User: The target is a carrier domain-containing protein from Rothia.

Target sequence: MSAFETLRPIMEKYIVEPDSLQIAFDEPTTDLFSLGMDSMGAFALLDDLAAEGAVVEFTELVENPTVEFIASRLG

Starting binder: SREERRIRKKMRRMGDFLAALFLRVERIKREGGSEEEYRRAVENLLRSIERYKRVMGKDLKKLPKPVRRELRRKIKRFIRRLLEELAA

This is the structural model for those sequences.
């Protein structure tokens, strides 16, 4: 299963608008906070990523809040 | 409901504020600020976490039990993870 396939159901919880969620994956360098993710969502995302075996710190995510970055840590 | 939407928005806004305080703590640590500056920033964050719990605990009592339980779980998860990031 590709990193994007793993991430899709995860990101649906934190980017509610379907058009924004589509942009997050179609243009994976897009800032996730600009697409509607907030800090509580970002912290919950870190937990979900840890469950998938990717340990990401909040400061790392803030420096590069993108599907591209997150996917690189899943691989 | 309007009150549920208002409380959810407040929860998100206060959560963003706590994350900003956390990032300030991390910036001081990275930049090698004084021990006093670091201690004050951590104390401010911890005090603000306690205020968040108190304020939201009050607001959540205004909501139906299922919604109240849902939001309590979200806040607890957020605070737990924030504290884990702080301790890392």
């Amino acid at each position: 299963m590709s990193a994007f396939e793993t991430l899709r159901p995860i990101m649906e919880k934190y980017i509610v608008e379907p058009d924004s969620l589509q942009i997050a994956f179609d243009e994976p360098t897009t800032d996730l906070f600009s697409l509607g993710m907030d800090s509580m969502g970002a912290f919950a995302l870190l937990d979900d990523l840890a469950a998938e075996g990717a340990v990401v710190e909040f400061t790392e995510l803030v420096e590069n809040p993108t599907v591209e970055f997150i996917a690189s840590r899943l691989g | 409901s309007r009150e549920e939407r208002r409380i959810r928005k407040k929860m998100r806004r206060m959560g963003d504020f706590l994350a900003a305080l956390f990032l300030r703590v991390e910036r001081i640590k990275r930049e090698g600020g004084s021990e006093e500056e670091y201690r004050r920033a951590v104390e401010n964050l911890l005090r603000s976490i306690e205020r968040y719990k108190r304020v939201m605990g009050k607001d959540l009592k205004k909501l139906p039990k299922p919604v109240r339980r849902e939001l309590r779980r979200k806040i607890k998860r957020f605070i737990r993870r924030l504290l884990e990031e702080l301790a890392a």

All structures and effects discussed here are computed, and none rests on a binding measurement.

In the first trial, would R24K with A88R tighten or loosen the grip on the target?

Model: Tighten it, by prediction. The binder's Ala88, at the chain's end, has no steady contact, whereas the longer arginine lies against the target's acidic Glu57. Binder Glu85 also gains packing on target Leu46. Position 24 makes no steady contact either way, so Arg88 is the likelier contributor, though it isn't tested alone. Both mutations enter the parent, the best design so far.

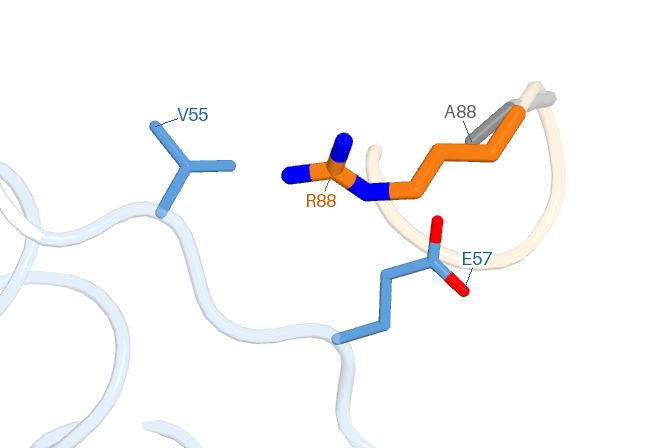
A88R near target Val55 and Glu57, with the old side chain gray, the new one orange and target residues blue. These views use one predicted model apiece and draw its polar contacts as dashes; a bond that most other predictions lack is treated as absent in the text.

User: Predict the consequence of L23V and R77Y for target engagement.

Model: Probably much weaker engagement. Arg77, in the binder's third helix, forms salt bridges with target Asp47 and Asp48 and hydrogen-bonds to the backbone of Ala44. Uncharged tyrosine trades these for a hydrogen bond to Asp47, and binder Arg80 loses its salt bridge too. In the first helix, valine only grazes target Phe58, where Leu23 packed. Either mutation could be costly, and the parent stays.

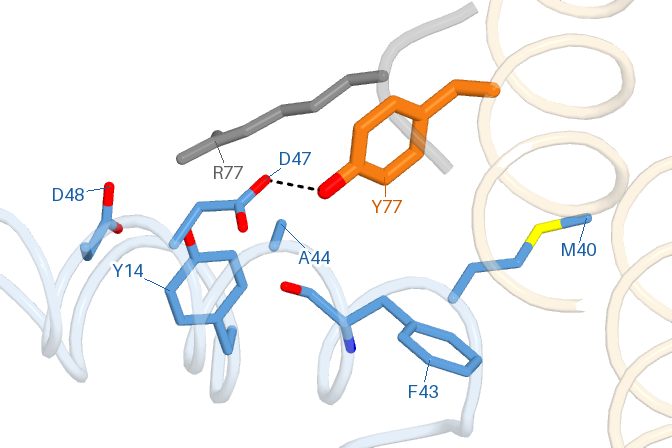
R77Y with target Ala44, Asp47 and Asp48.

User: Do D16N and R30K reduce the binder's affinity for the target?

Model: No, predicted affinity stays about the same. Like the binder's Asp16, asparagine hydrogen-bonds to the side chain and backbone of target Ser39, suggesting that these bonds don't need a charge. Lys30 forms a salt bridge with target Glu63, which Arg30 only brushed, but no net benefit shows. Neither mutation is kept.

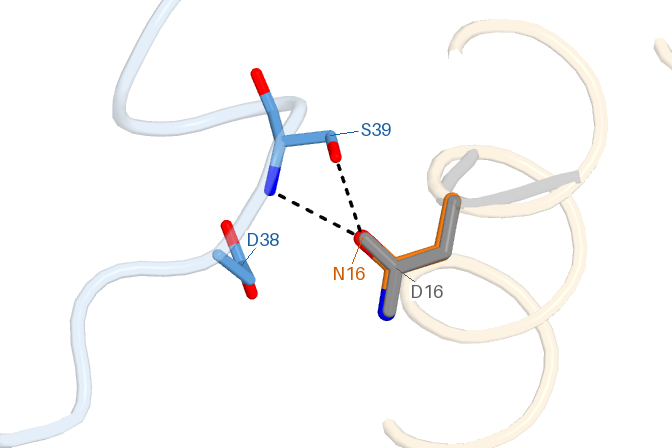
D16N beside target Asp38 and Ser39.

User: Does F22W with R81I reduce binding to the target?

Model: Yes, it sharply reduces predicted binding. The binder's Arg81 does two jobs: its long stem packs on target Phe43 and Leu46, and its charged tip pairs with Asp47. Isoleucine loses Leu46 and the salt bridge. Trp22 adds target Thr59 to its contact with Phe58, but binder Ala19 and Glu85 lose interactions with Phe58, perhaps through crowding. The parent stands.

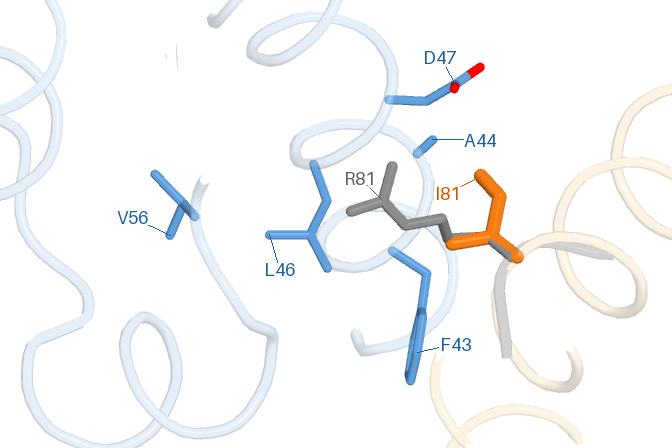
R81I among target Phe43, Leu46 and Asp47.

User: Would A19V, E26K and R81A tighten or loosen the grip?

Model: Loosen it greatly, the predictions say. No reliable bound arrangement emerges, so I can only reason from the parent, which stays. Alanine would remove Arg81's packing and salt bridge, valine adds bulk where Ala19 meets target Phe58, and Lys26 reverses a charge beside target Thr59. This trial can't separate them.

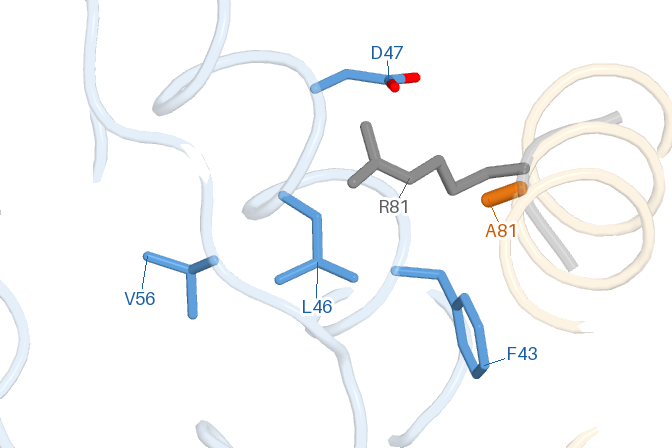
R81A laid onto the parent's pose, near target Phe43, Leu46 and Asp47.

User: What do you predict for engagement with M11Y, Y52A and R81K?

Model: Probably far weaker engagement. Lys81 still packs on target Phe43 and Leu46 but forms no salt bridge with Asp47, so a positive charge alone may not replace arginine's reach and shape. Tyr11 only skims target Met40, where the binder's Met11 packed. Ala52 loses a faint contact with Met40 and may leave a cavity between the binder's helices. All three are dropped.

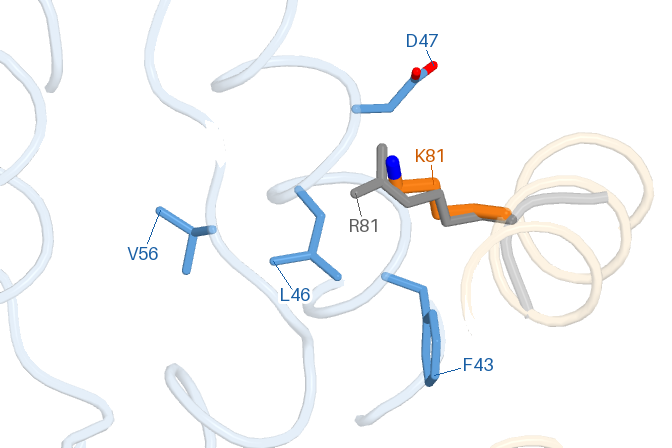
R81K with target Phe43, Leu46 and Asp47.

User: Do I75V and E85M reduce affinity?

Model: Yes, predicted affinity falls steeply. The binder's Glu85 packs on target Phe43, Leu46 and Phe58 while hydrogen-bonding to Phe58's backbone. Methionine keeps both aromatic contacts but loses Leu46 and the hydrogen bond, and binder Arg88 leaves target Glu57. Position 75 just brushes target Met40 either way, so I suspect the loss of Glu85's polar tip. The parent is unchanged.

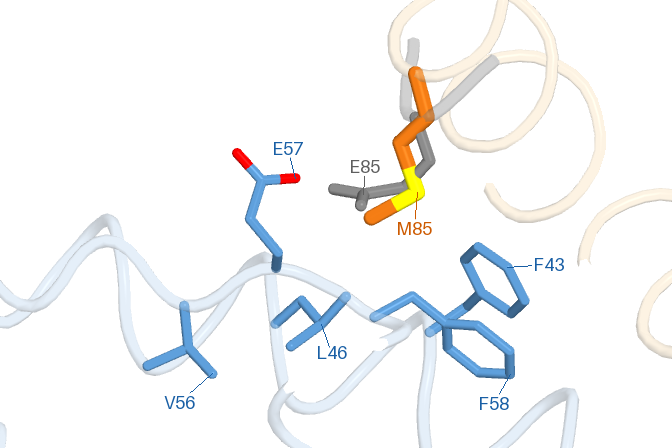
E85M beside target Phe43, Leu46 and Phe58.

User: Does M11L with R81E reduce binding?

Model: Yes, severely in the modelling, which finds no trustworthy pose. Glutamate would put a negative charge where Arg81 paired with target Asp47, making repulsion a plausible cause. Leucine may also fit target Met40 differently from the flexible Met11. Neither is kept.

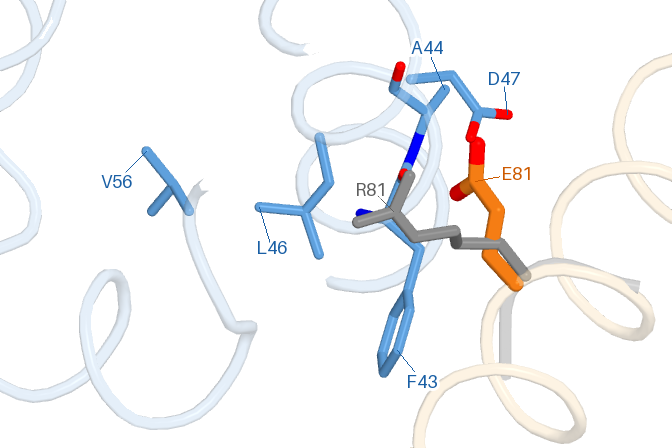
R81E laid onto the parent's pose, with target Phe43, Leu46 and Asp47.

User: Would M11R, F78V and L82Y tighten or loosen the grip?

Model: They are expected to loosen it drastically, and the binder can't be placed with confidence. In the parent, Met11 and Phe78 pack on target Met40, and Phe78 and Leu82 on target Phe43. Adding a charge, shrinking one side chain and enlarging another probably spoils this hydrophobic fit. The parent remains.

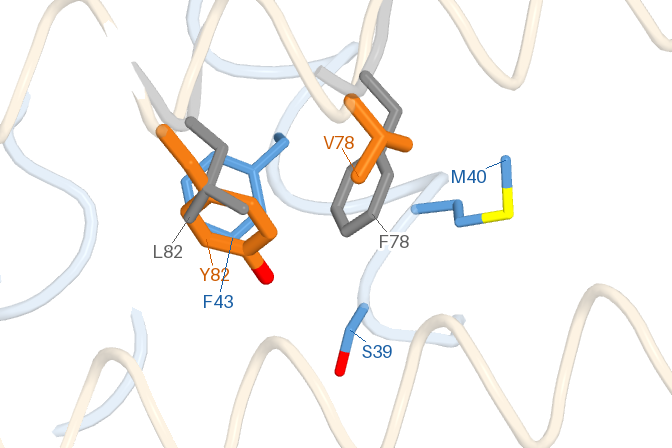
F78V and L82Y laid onto the parent's pose, near target Met40 and Phe43.

User: Predict how Y52F and R77E affect engagement.

Model: Probably much weaker engagement, with no dependable pose. Glu77 would face target Asp47 and Asp48, turning Arg77's salt bridges into repulsion. That seems a likelier cause than removing a hydroxyl from the binder's Tyr52, which only grazes target Met40. The pair is discarded.

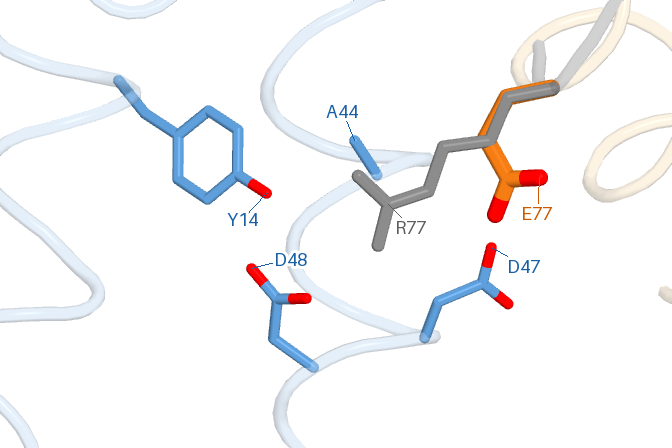
R77E laid onto the parent's pose, by target Ala44, Asp47 and Asp48.

User: Do M14K and E26K reduce the binder's affinity?

Model: No, they raise its predicted affinity. Lys26 packs on target Thr59 as glutamate did, and position 14 has no steady contact before or after. Binder Leu23 gains packing on target Val62. Added positive charge may suit this acidic target, though neither lysine forms a salt bridge with it. Both join the parent, and E26K now looks an unlikely cause of the fifth trial's loss.

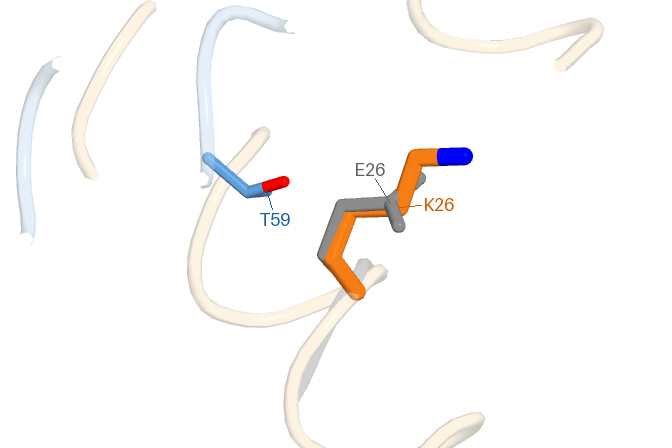
E26K next to target Thr59.

User: Do K26Q, F78N and E85F reduce binding?

Model: Yes, predicted binding drops a long way. Gln26 keeps target Thr59, but small, polar Asn78 loses Phe78's packing on target Phe43. Phe85 lies on target Phe43 and Leu46 yet loses Phe58, backbone hydrogen bond included. The binder's first helix gains some packing, but Met11 leaves target Met40, and Arg12 and Asp16 lose polar bonds to target Asp38 and Ser39. The parent is retained.

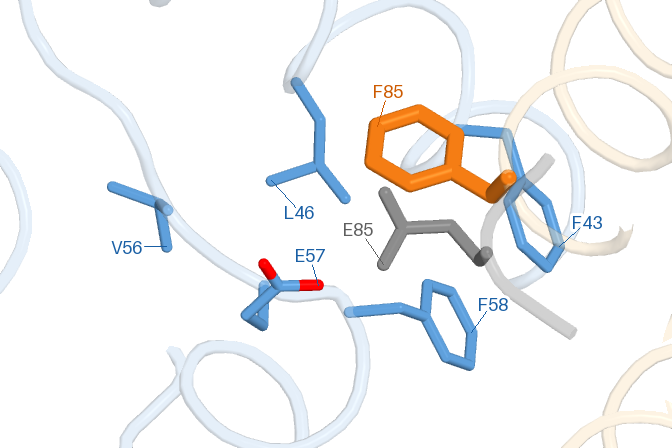
E85F among target Phe43, Leu46 and Phe58.

User: Would M11A, I49V and D59A tighten or loosen the grip?

Model: Neither, likely. Ala11 hardly reaches target Met40, so Met11's packing there appears dispensable, unless the other mutations compensate. Positions 49 and 59, in the binder's second helix, make no steady target contact in either form. None is carried forward.

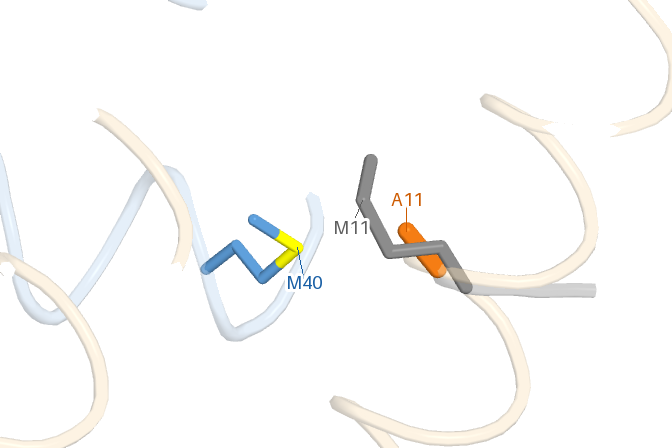
M11A near target Met40.

User: Predict the consequence of K9E, I49V and Y52F for engagement.

Model: Probably stronger engagement. Binder positions 9 and 49 still have no steady contact, and Phe52 brushes target Met40 as tyrosine did. Elsewhere, binder Phe22 gains packing on target Phe43. The helices may settle differently, but the mutated residues' own contacts don't explain the gain. All three enter the parent, which strengthens the suspicion that R77E caused the tenth trial's loss.

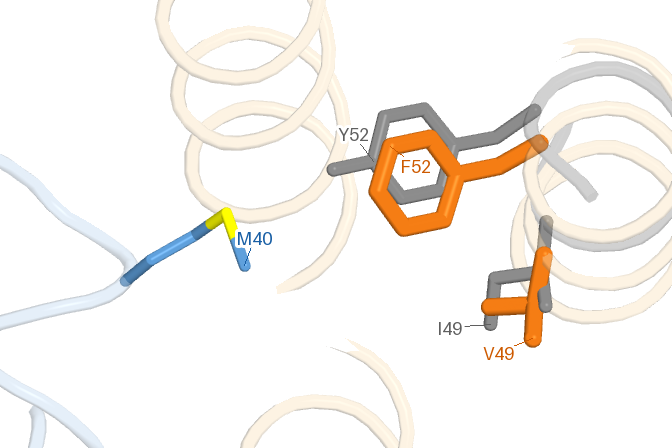
Y52F and I49V with target Met40.

User: Do M11F, R80G and E85Q reduce affinity?

Model: Yes, they lower predicted affinity. Glycine removes Arg80's salt bridge with target Asp47 and may destabilize the helix. Phe11 makes only slight contact with target Met40, and binder Arg88 loses target Glu57. Gln85 keeps the hydrogen bond to target Phe58's backbone and adds one to Val56's, though it no longer packs on Phe58. The blame can't be divided, and the parent stays.

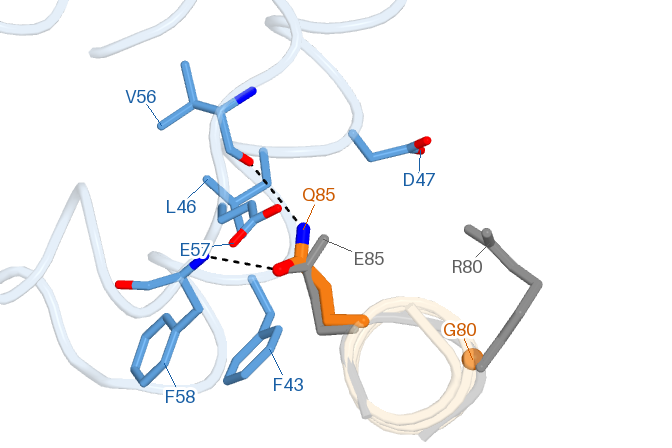
E85Q and R80G with target Asp47, Val56, Glu57 and Phe58.

User: Do G15D, F22M and F52I reduce binding?

Model: Yes, by a wide margin in the predictions, with no convincing pose. The binder's Gly15 lies near target Ser39 and Met40, where a charged side chain may not fit. Met22 gives up the ring that packs on target Phe43 and Phe58, and Ile52 may disturb the binder's core. None is adopted.

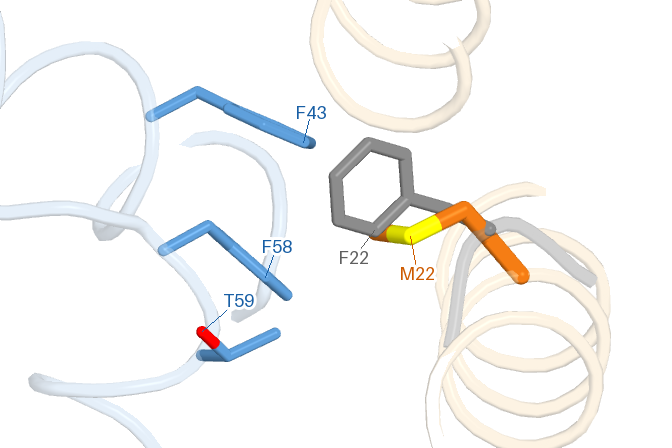
F22M laid onto the parent's pose, near target Phe43, Phe58 and Thr59.

User: Which design is best overall?

Model: The parent from the fourteenth trial, carrying K9E, M14K, R24K, E26K, I49V, Y52F and A88R. It is predicted to bind far better than the start, with a confidently modelled interface.

Final sequence: SREERRIREKMRRKGDFLAALFLKVKRIKREGGSEEEYRRAVENLLRSVERFKRVMGKDLKKLPKPVRRELRRKIKRFIRRLLEELAR

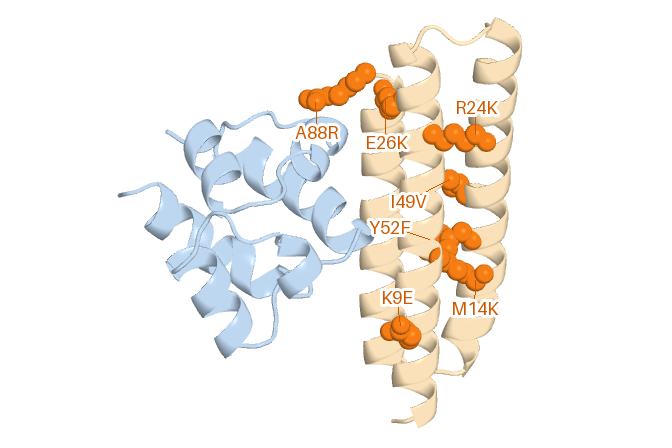
The final complex, with the target pale blue, the binder pale orange and side chains that differ from the start as orange spheres.

User: What does this target want from a binder?

Model: The predictions favor hydrophobic packing bordered by charge pairs and hydrogen bonds, though mutations always came in groups, so individual roles are inferred. Target Met40, Phe43, Phe58 and Val62 suit nonpolar side chains: the binder's Phe22, Leu23, Phe78 and Leu82, with a small Ala19. Target Asp47 and Asp48 favor arginines at binder positions 77, 80 and 81, with Arg81 also packing on Phe43 and Leu46.

Binder position 85 suits a side chain like glutamate, which both packs and hydrogen-bonds to target Phe58's backbone. At position 16, aspartate or asparagine can bond to target Ser39. At the edges, binder Arg12, Lys26 and Arg88 rest on target Asp38, Thr59 and Glu57.

The predictions argue against removing or reversing the positive charges facing Asp47 and Asp48, shrinking Phe78, or making position 85 purely hydrophobic. The predicted gains all come with the central contact residues left intact and mutations made at the rim or away from the interface.